The target is a BTB domain-containing protein from the mushroom Agaricus bisporus var. burnettii. Its site, approached here by a nanobody, combines the end of a helix, short stretches of strand and the neighbouring loops.

Target sequence: MQATTESFTSVPEDLIIRGADIVFMTDDGSKFHVHAYFFTRESVYWQQKLTGHNKPHHPLSKRYTPNDPYIIQDVDSRDLRKFLRVFYNTRYGDYSFFSKFDWIDILSIAHKWEFPQVKALSKRYLGTMGYGVVERTCGVHCTRIVDDEMIDRSYPNQVYLISCGHEI

Starting nanobody: QVKLQESGGGLVQPGESLTLSCAVSVRLKSLIKTGWYRQAPGKQREMVASILGKVFLKYLDSVKGRFTVSRDNTKNTVKLQMNSLKPEDTAIYYCNAVKRGPADDDEYWGQGTQVTVSS

Co-folded model of the target and the binder:
Amino acid sequence: MQATTESFTSVPEDLIIRGADIVFMTDDGSKFHVHAYFFTRESVYWQQKLTGHNKPHHPLSKRYTPNDPYIIQDVDSRDLRKFLRVFYNTRYGDYSFFSKFDWIDILSIAHKWEFPQVKALSKRYLGTMGYGVVERTCGVHCTRIVDDEMIDRSYPNQVYLISCGHEI
Amino acid sequence: QVKLQESGGGLVQPGESLTLSCAVSVRLKSLIKTGWYRQAPGKQREMVASILGKVFLKYLDSVKGRFTVSRDNTKNTVKLQMNSLKPEDTAIYYCNAVKRGPADDDEYWGQGTQVTVSS
């Protein structure tokens, strides 16, 4: 039986050392060797998860290794691979390989993980495809609605984003 | 709050088998890590076996091939099958779980169950 290990970059091991410093693992056991910098630079959510003030002095590459990766349970491997392509795309400015459904998936992840620049990018591309993005704030305890509820059949060209925003 | 309750410990002869069970008070799928640690008298607690996420299993080198960690989502339990037990496996075995928190992850422990392998 073959062990399931997947590197996002699919590079030789000696090239992985070139700054890839964190391993994510999704529930299906897929492993993603990535640069934490993209996450900590762009996302306060991930900055708090990875670099909190009470963390040991160990670098991230010693904390989240292939044998002890950071477990991601809220995004599956297919969607994570899709999201990472936003950062690792070498065809600068060319995301023509993403469909509208890809952008909806990327937008939902960017919203959940608080990536404002990826969120803006996703909204811009969805707009060029004729899709509006509707952000709504629910109460303090509402659950974020991501899956089927992001495409409302009453509004065929609208994507809902739900934020649990609160002043209270 | 996650509560963990171990059972299945006891006194056995070398070469015999035991199955430890850990009843978990929350759905297992809400936990990022579950597993088993042990502590022998005068020694530090050490990881024996753990399940990271749903499918990634880790074992202490000295128990590989003899111990099997698994979980039963229907009964909401984590199990440790211990085969070919040796006197050096004598310890208190603790169930462990980690739940993702808003800022930091929360770690939970059971009370432990004694396993004694006599000569």

Nothing here is measured: structures and effects on binding are all computed. Numbering runs sequentially along each chain, not by an antibody scheme. Each variant is built on the template, the best design so far, and its mutations are discarded unless it becomes the new template.

The first variant pairs I32L with G101W. In CDR1, Ile32 rests on target Ile71 and Gln73, while the backbone of Gly101 in CDR3 hydrogen-bonds to target Lys49. Predicted affinity goes down sharply. No reliable pose emerges, so contacts cannot explain the loss, though tryptophan may be too bulky here.

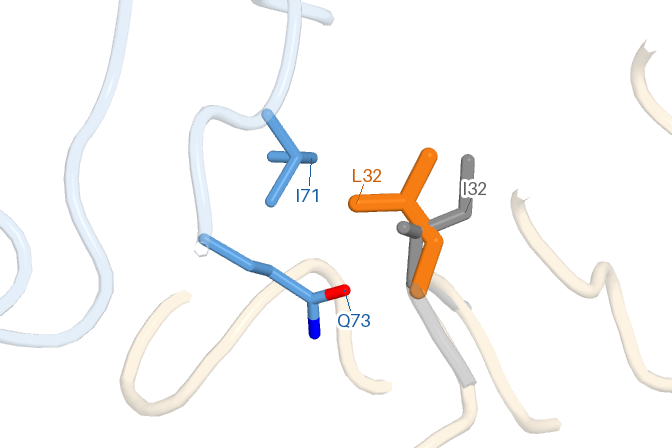
I32L laid onto the template's pose, with the old side chain gray, the new one orange, and target Ile71 and Gln73 blue. Dashes in these pictures mark polar contacts in a single prediction; the text goes by what most predictions agree on, which may be fewer bonds.

Next come S30N, L52R and R100K. Ser30 and Leu52 only graze the target, whereas Arg100 lies against target Tyr70 and hydrogen-bonds to it and to the Ile71 backbone. This variant is predicted to lose much affinity. Its placement is uncertain; lysine may be unable to reproduce arginine's hydrogen bonds, but any of the mutations could be responsible.

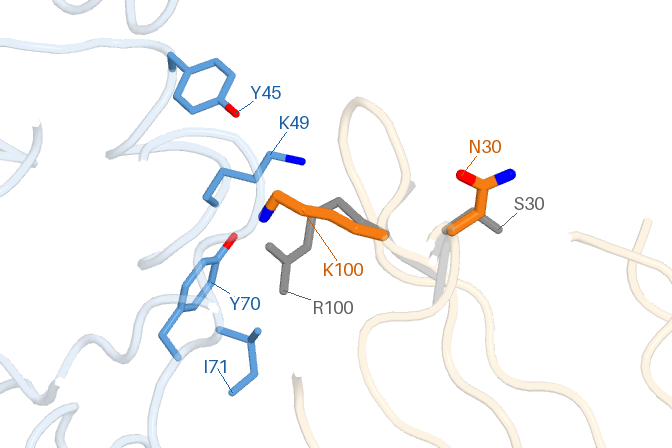
R100K and S30N on the template's pose, with target Lys49, Tyr70 and Ile71.

V55N and D104M replace Val55 in CDR2, which sits against target Asp28, and Asp104, which forms a salt bridge with target Lys55. Predicted affinity is compromised. Both new residues make only faint contact, and binder Lys54 loses its salt bridge to target Asp27. Giving up charge pairs without compensation is the likely cost.

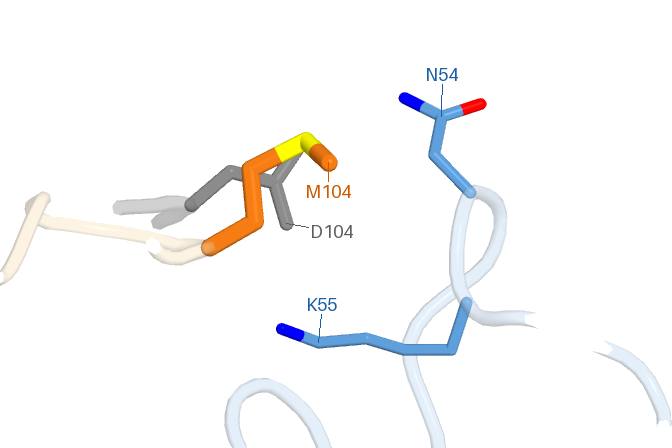
D104M beside target Asn54 and Lys55.

Combining G101S with D104M alters the residues that bond to target Lys49 and Lys55. Our model suggests that this hinders recognition of the target. Ser101 and Met104 merely brush those lysines, and binder Pro102 also loses its backbone hydrogen bond to Lys49, which suggests a loosened CDR3.

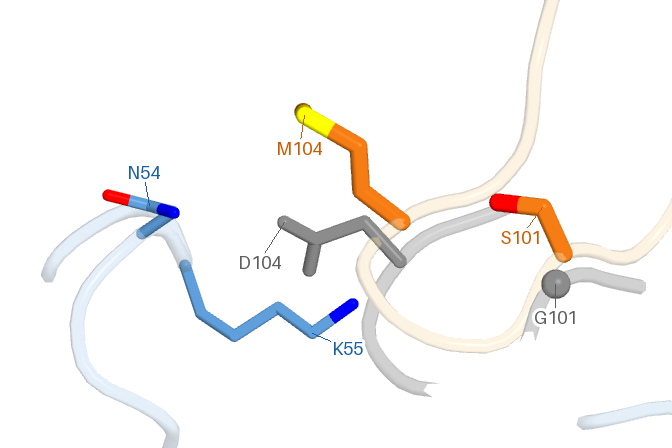
D104M and G101S, with target Asn54 and Lys55.

V55N now comes with K58Y. In the template, Val55 touches target Asp28 and Lys58 hydrogen-bonds to the backbone of target Asn67. Predicted affinity goes up, and this variant becomes the template. The pose shifts: Tyr58 lies against Asn67, binder Phe56 gains target Asp28 and Gly29, and framework Met47 meets target Asp68, while CDR1 gives up contacts with target Ile71 and Gln73. Since Asn55 hardly touches the target, the gain plausibly comes from this redistributed packing.

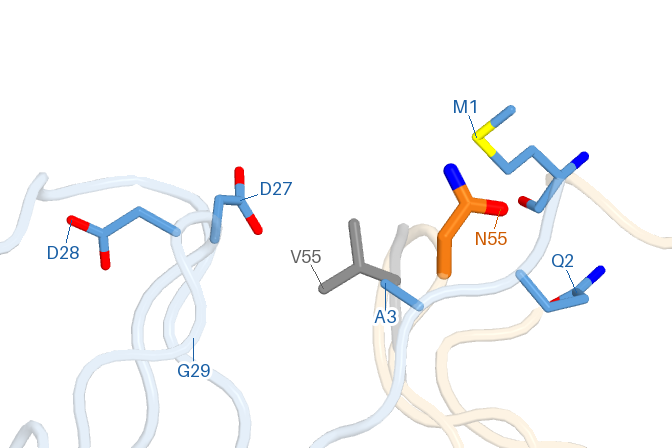
V55N, with target Met1, Asp27, Asp28 and Gly29.

K54H, N55Y and L57Q all fall in CDR2. Lys54 leans on target Asp27, Asn55 skims target Met1, and Leu57 has no lasting partner. The variant loses a great deal of modelled affinity. Without a dependable pose, the cause remains open.

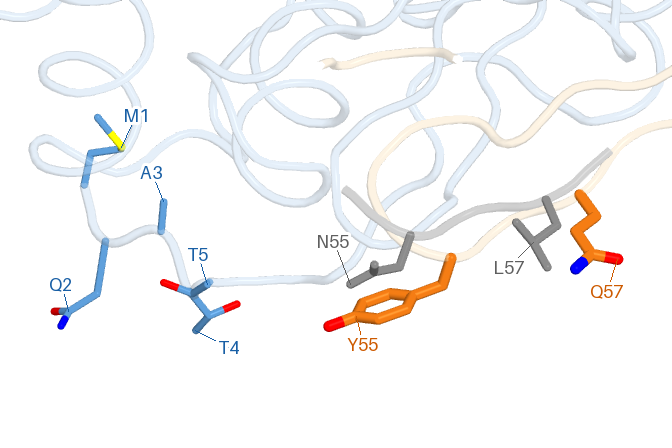
L57Q and N55Y, with target Met1 through Thr5.

L57W and Y58I change the unengaged Leu57 and the tyrosine resting on target Asn67. Computed affinity is severely compromised. The binder cannot be placed with confidence; branched isoleucine may substitute poorly for a flat ring, or tryptophan may disturb the loop.

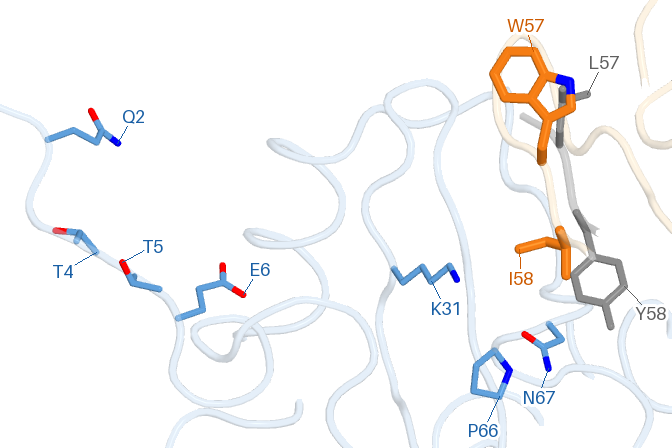
Y58I and L57W, with target residues including Lys31, Pro66 and Asn67.

P102T and D104M act on CDR3, where Pro102 now only grazes target Lys49, and Asp104 hovers near the target stretch from Gln48 to Lys55. Our model suggests that the pair enhances recognition, so both enter the template. In a shifted pose, the Thr102 backbone bonds to Lys49, Met104 settles on target Thr51 and Gly52, and binder Ala103 meets Gln48. D104M appeared in losing variants earlier, so context seems to matter: it now has no salt bridge to break, and removing proline may let the loop settle.

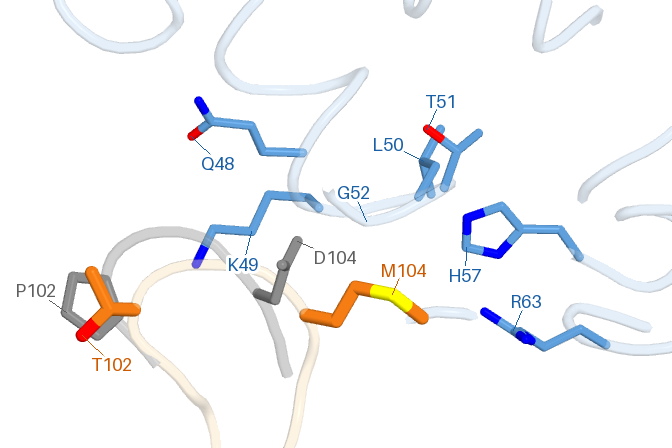
D104M and P102T, with target Gln48 through Gly52.

The next variant carries L52I, F56Y and M104D. Leu52 makes only light contacts, Phe56 covers target Met25, Asp28, Gly29 and the N-terminus, and Met104 covers target Thr51 and Gly52. Predicted affinity falls steeply. Yet Ile52 packs against target Met25, Pro69 and Ile71, Tyr56 hydrogen-bonds to target Lys31, and Asp104 bridges to target Lys55. These gains may be outweighed by the ring's reduced coverage and by packing lost at binder Met47 and Ala103.

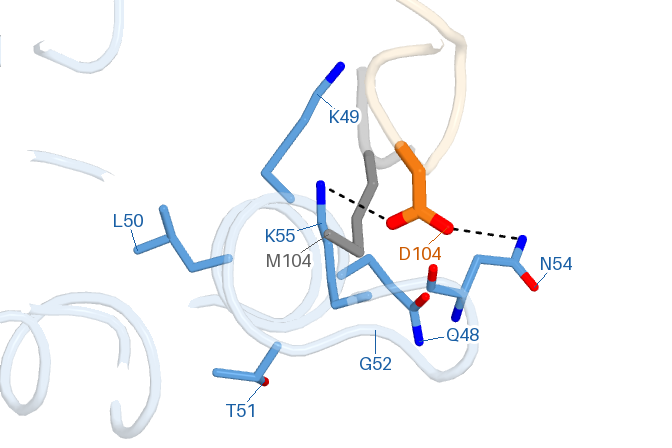
M104D, with target Thr51, Gly52, Asn54 and Lys55.

G101A, T102E and M104E follow. Gly101 and Thr102 make backbone hydrogen bonds to target Lys49, and Met104 lies on target Thr51 and Gly52. The variant gains predicted affinity and becomes the template. Those contacts survive a shift in pose, while Glu104 adds a hydrogen bond to target Ser61 and a backbone-to-backbone bond with target Gln48. Glutamate seems to offer both length for packing and a polar tip, although its contribution is not isolated. Binder Lys33 also ends up near the like charge of target Lys62.

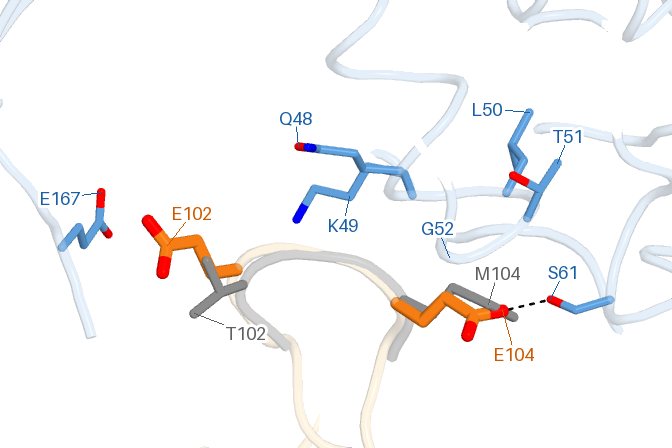
M104E and T102E, with target Gln48 through Gly52 and Ser61.

F56R, R100Y and E104N span the site. Phe56 covers target Met25 and Asp27 through Gly29, Arg100 holds target Tyr70 and Ile71, and Glu104 bonds to target Gln48 and Ser61. Expected affinity is heavily compromised. No trustworthy pose is found, perhaps because several anchors change at once.

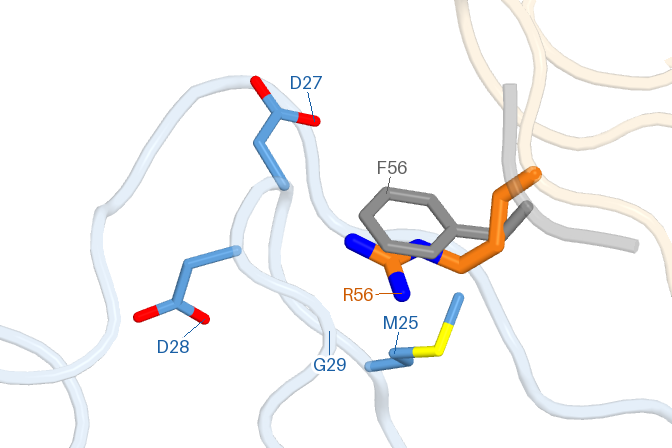
F56R, with target Met25, Asp27, Asp28 and Gly29.

A101Y and E104Q replace the alanine bonded to target Lys49 and the glutamate bonded to target Gln48 and Ser61. The model indicates poorer recognition. The pose moves and both new residues make only glancing contact; binder Ala103 leaves Gln48, while binder Ile32 returns to target Ile71 and Gln73. A bulky ring at 101 may displace CDR3, though the lost charge could also matter.

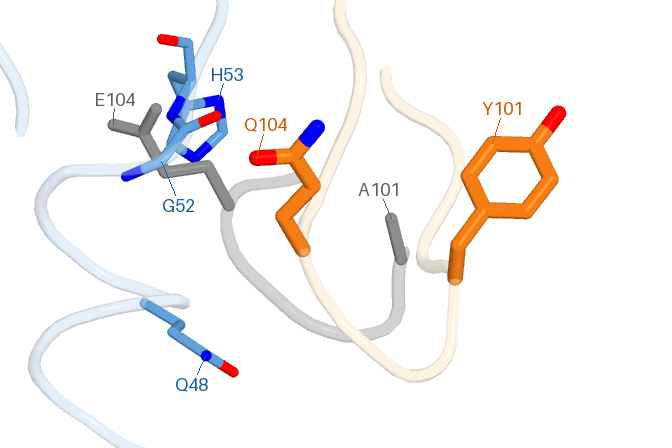
E104Q and A101Y, with the template laid onto the new pose beside target Gln48, Gly52 and His53.

K54R and E104D both preserve charge. Lys54 lightly touches target Asp27, and Glu104 engages target Gln48, Thr51, Gly52 and Ser61. Predicted affinity goes down. Arg54 gains a salt bridge to Asp27 and binder Phe56 reaches target Met1, but Asp104 keeps only the Ser61 bond. The shorter side chain probably cannot supply the same packing.

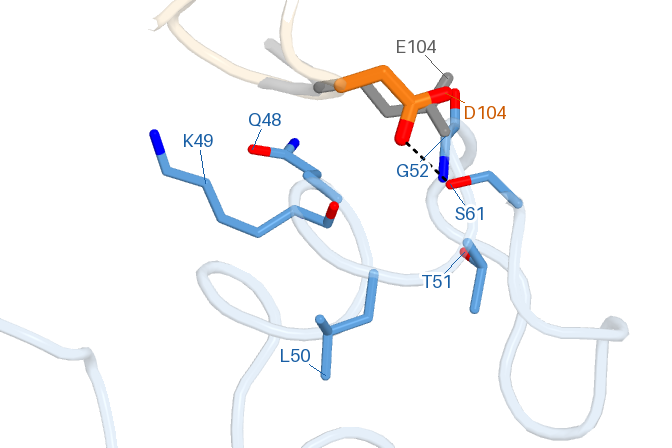
E104D, with target Gln48 through Gly52 and Ser61.

G53F and F56Q change Gly53, which skims target Ile71, and Phe56, which covers the patch around target Met25. The variant is expected to lose much of its affinity. Its pose is unresolved, but crowding at 53 and loss of the ring at 56 are both plausible causes.

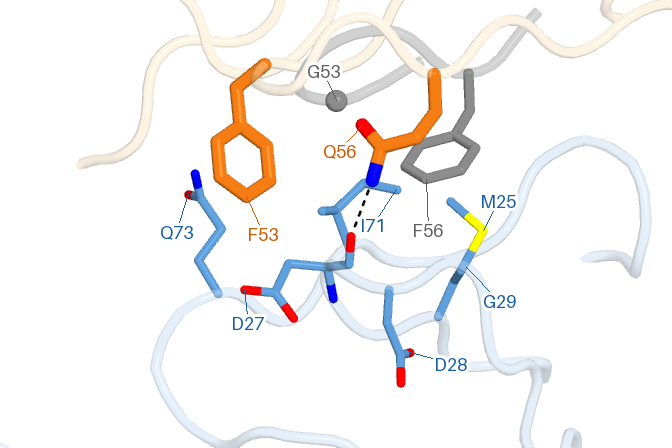
F56Q and G53F, with target Met25, Asp28, Ile71 and Gln73.

G53L, F56Q and D105L alter the same two positions along with Asp105, which brushes target Tyr70. Modelled affinity is greatly compromised. Again no convincing pose appears. F56Q is a shared suspect, but both variants also sacrifice Gly53.

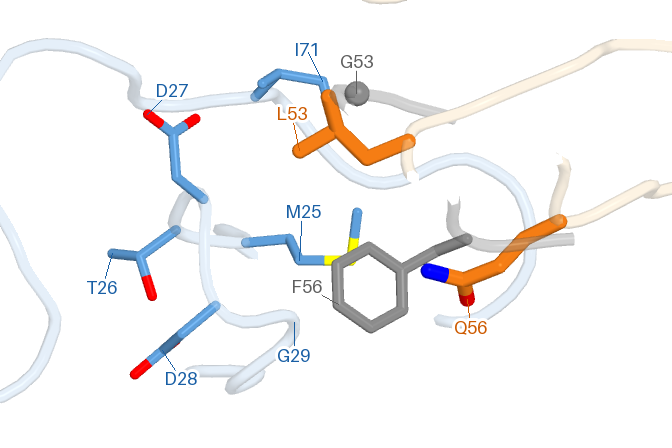
F56Q and G53L, with target Met25 through Gly29 and Ile71.

K33R and E104N replace Lys33, salt-bridged to target Asp68, and Glu104, bonded to target Gln48 and Ser61. Our model suggests that they strongly hinder recognition. Arg33 keeps the bridge but lies near the like charge of target Arg63. Asn104 bonds instead to the backbone of target Lys49 and Thr51, and binder Glu102 loses its bond to Lys49, hinting at a less favorable seating of CDR3.

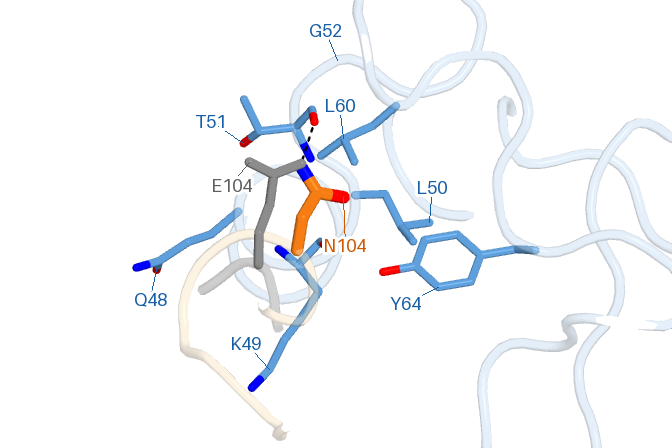
E104N, with target Lys49, Leu50, Thr51 and Leu60.

The best design overall carries V55N, K58Y, G101A, P102E and D104E. It has a confidently modelled interface and is predicted to bind far better than the starting nanobody.

Final sequence: QVKLQESGGGLVQPGESLTLSCAVSVRLKSLIKTGWYRQAPGKQREMVASILGKNFLYYLDSVKGRFTVSRDNTKNTVKLQMNSLKPEDTAIYYCNAVKRAEAEDDEYWGQGTQVTVSS

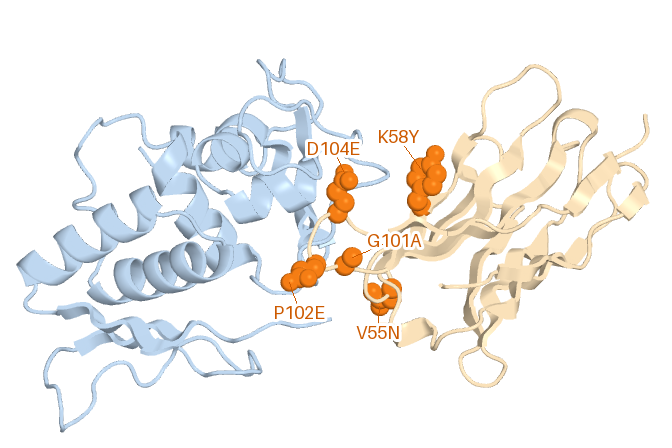
The final complex, with the target pale blue, the binder pale orange and the side chains that differ from the start as orange spheres.

The predictions favor a CDR3 whose backbone, from 101 to 104, hydrogen-bonds to target Gln48 and Lys49. That arrangement comes with a small alanine at 101, glutamate in place of proline at 102, and a glutamate at 104 long enough to lie on target Thr51 and Gly52 while bonding to Ser61. They also favor keeping binder Arg100 against target Tyr70 and Ile71, with aromatic rings nearby: binder Phe56 over target Met25 and Asp27 through Gly29, and binder Tyr58 on target Asn67. Target Asp68 takes a positive charge from binder Lys33 and packing from binder Met47.

They disfavor bulky residues at binder positions 53 and 101, replacement of Phe56 or Arg100, and exchange of Glu104 for aspartate or an amide. These preferences are inferred from combined mutations, which also show that a new salt bridge does not ensure better predicted binding when packing is lost elsewhere.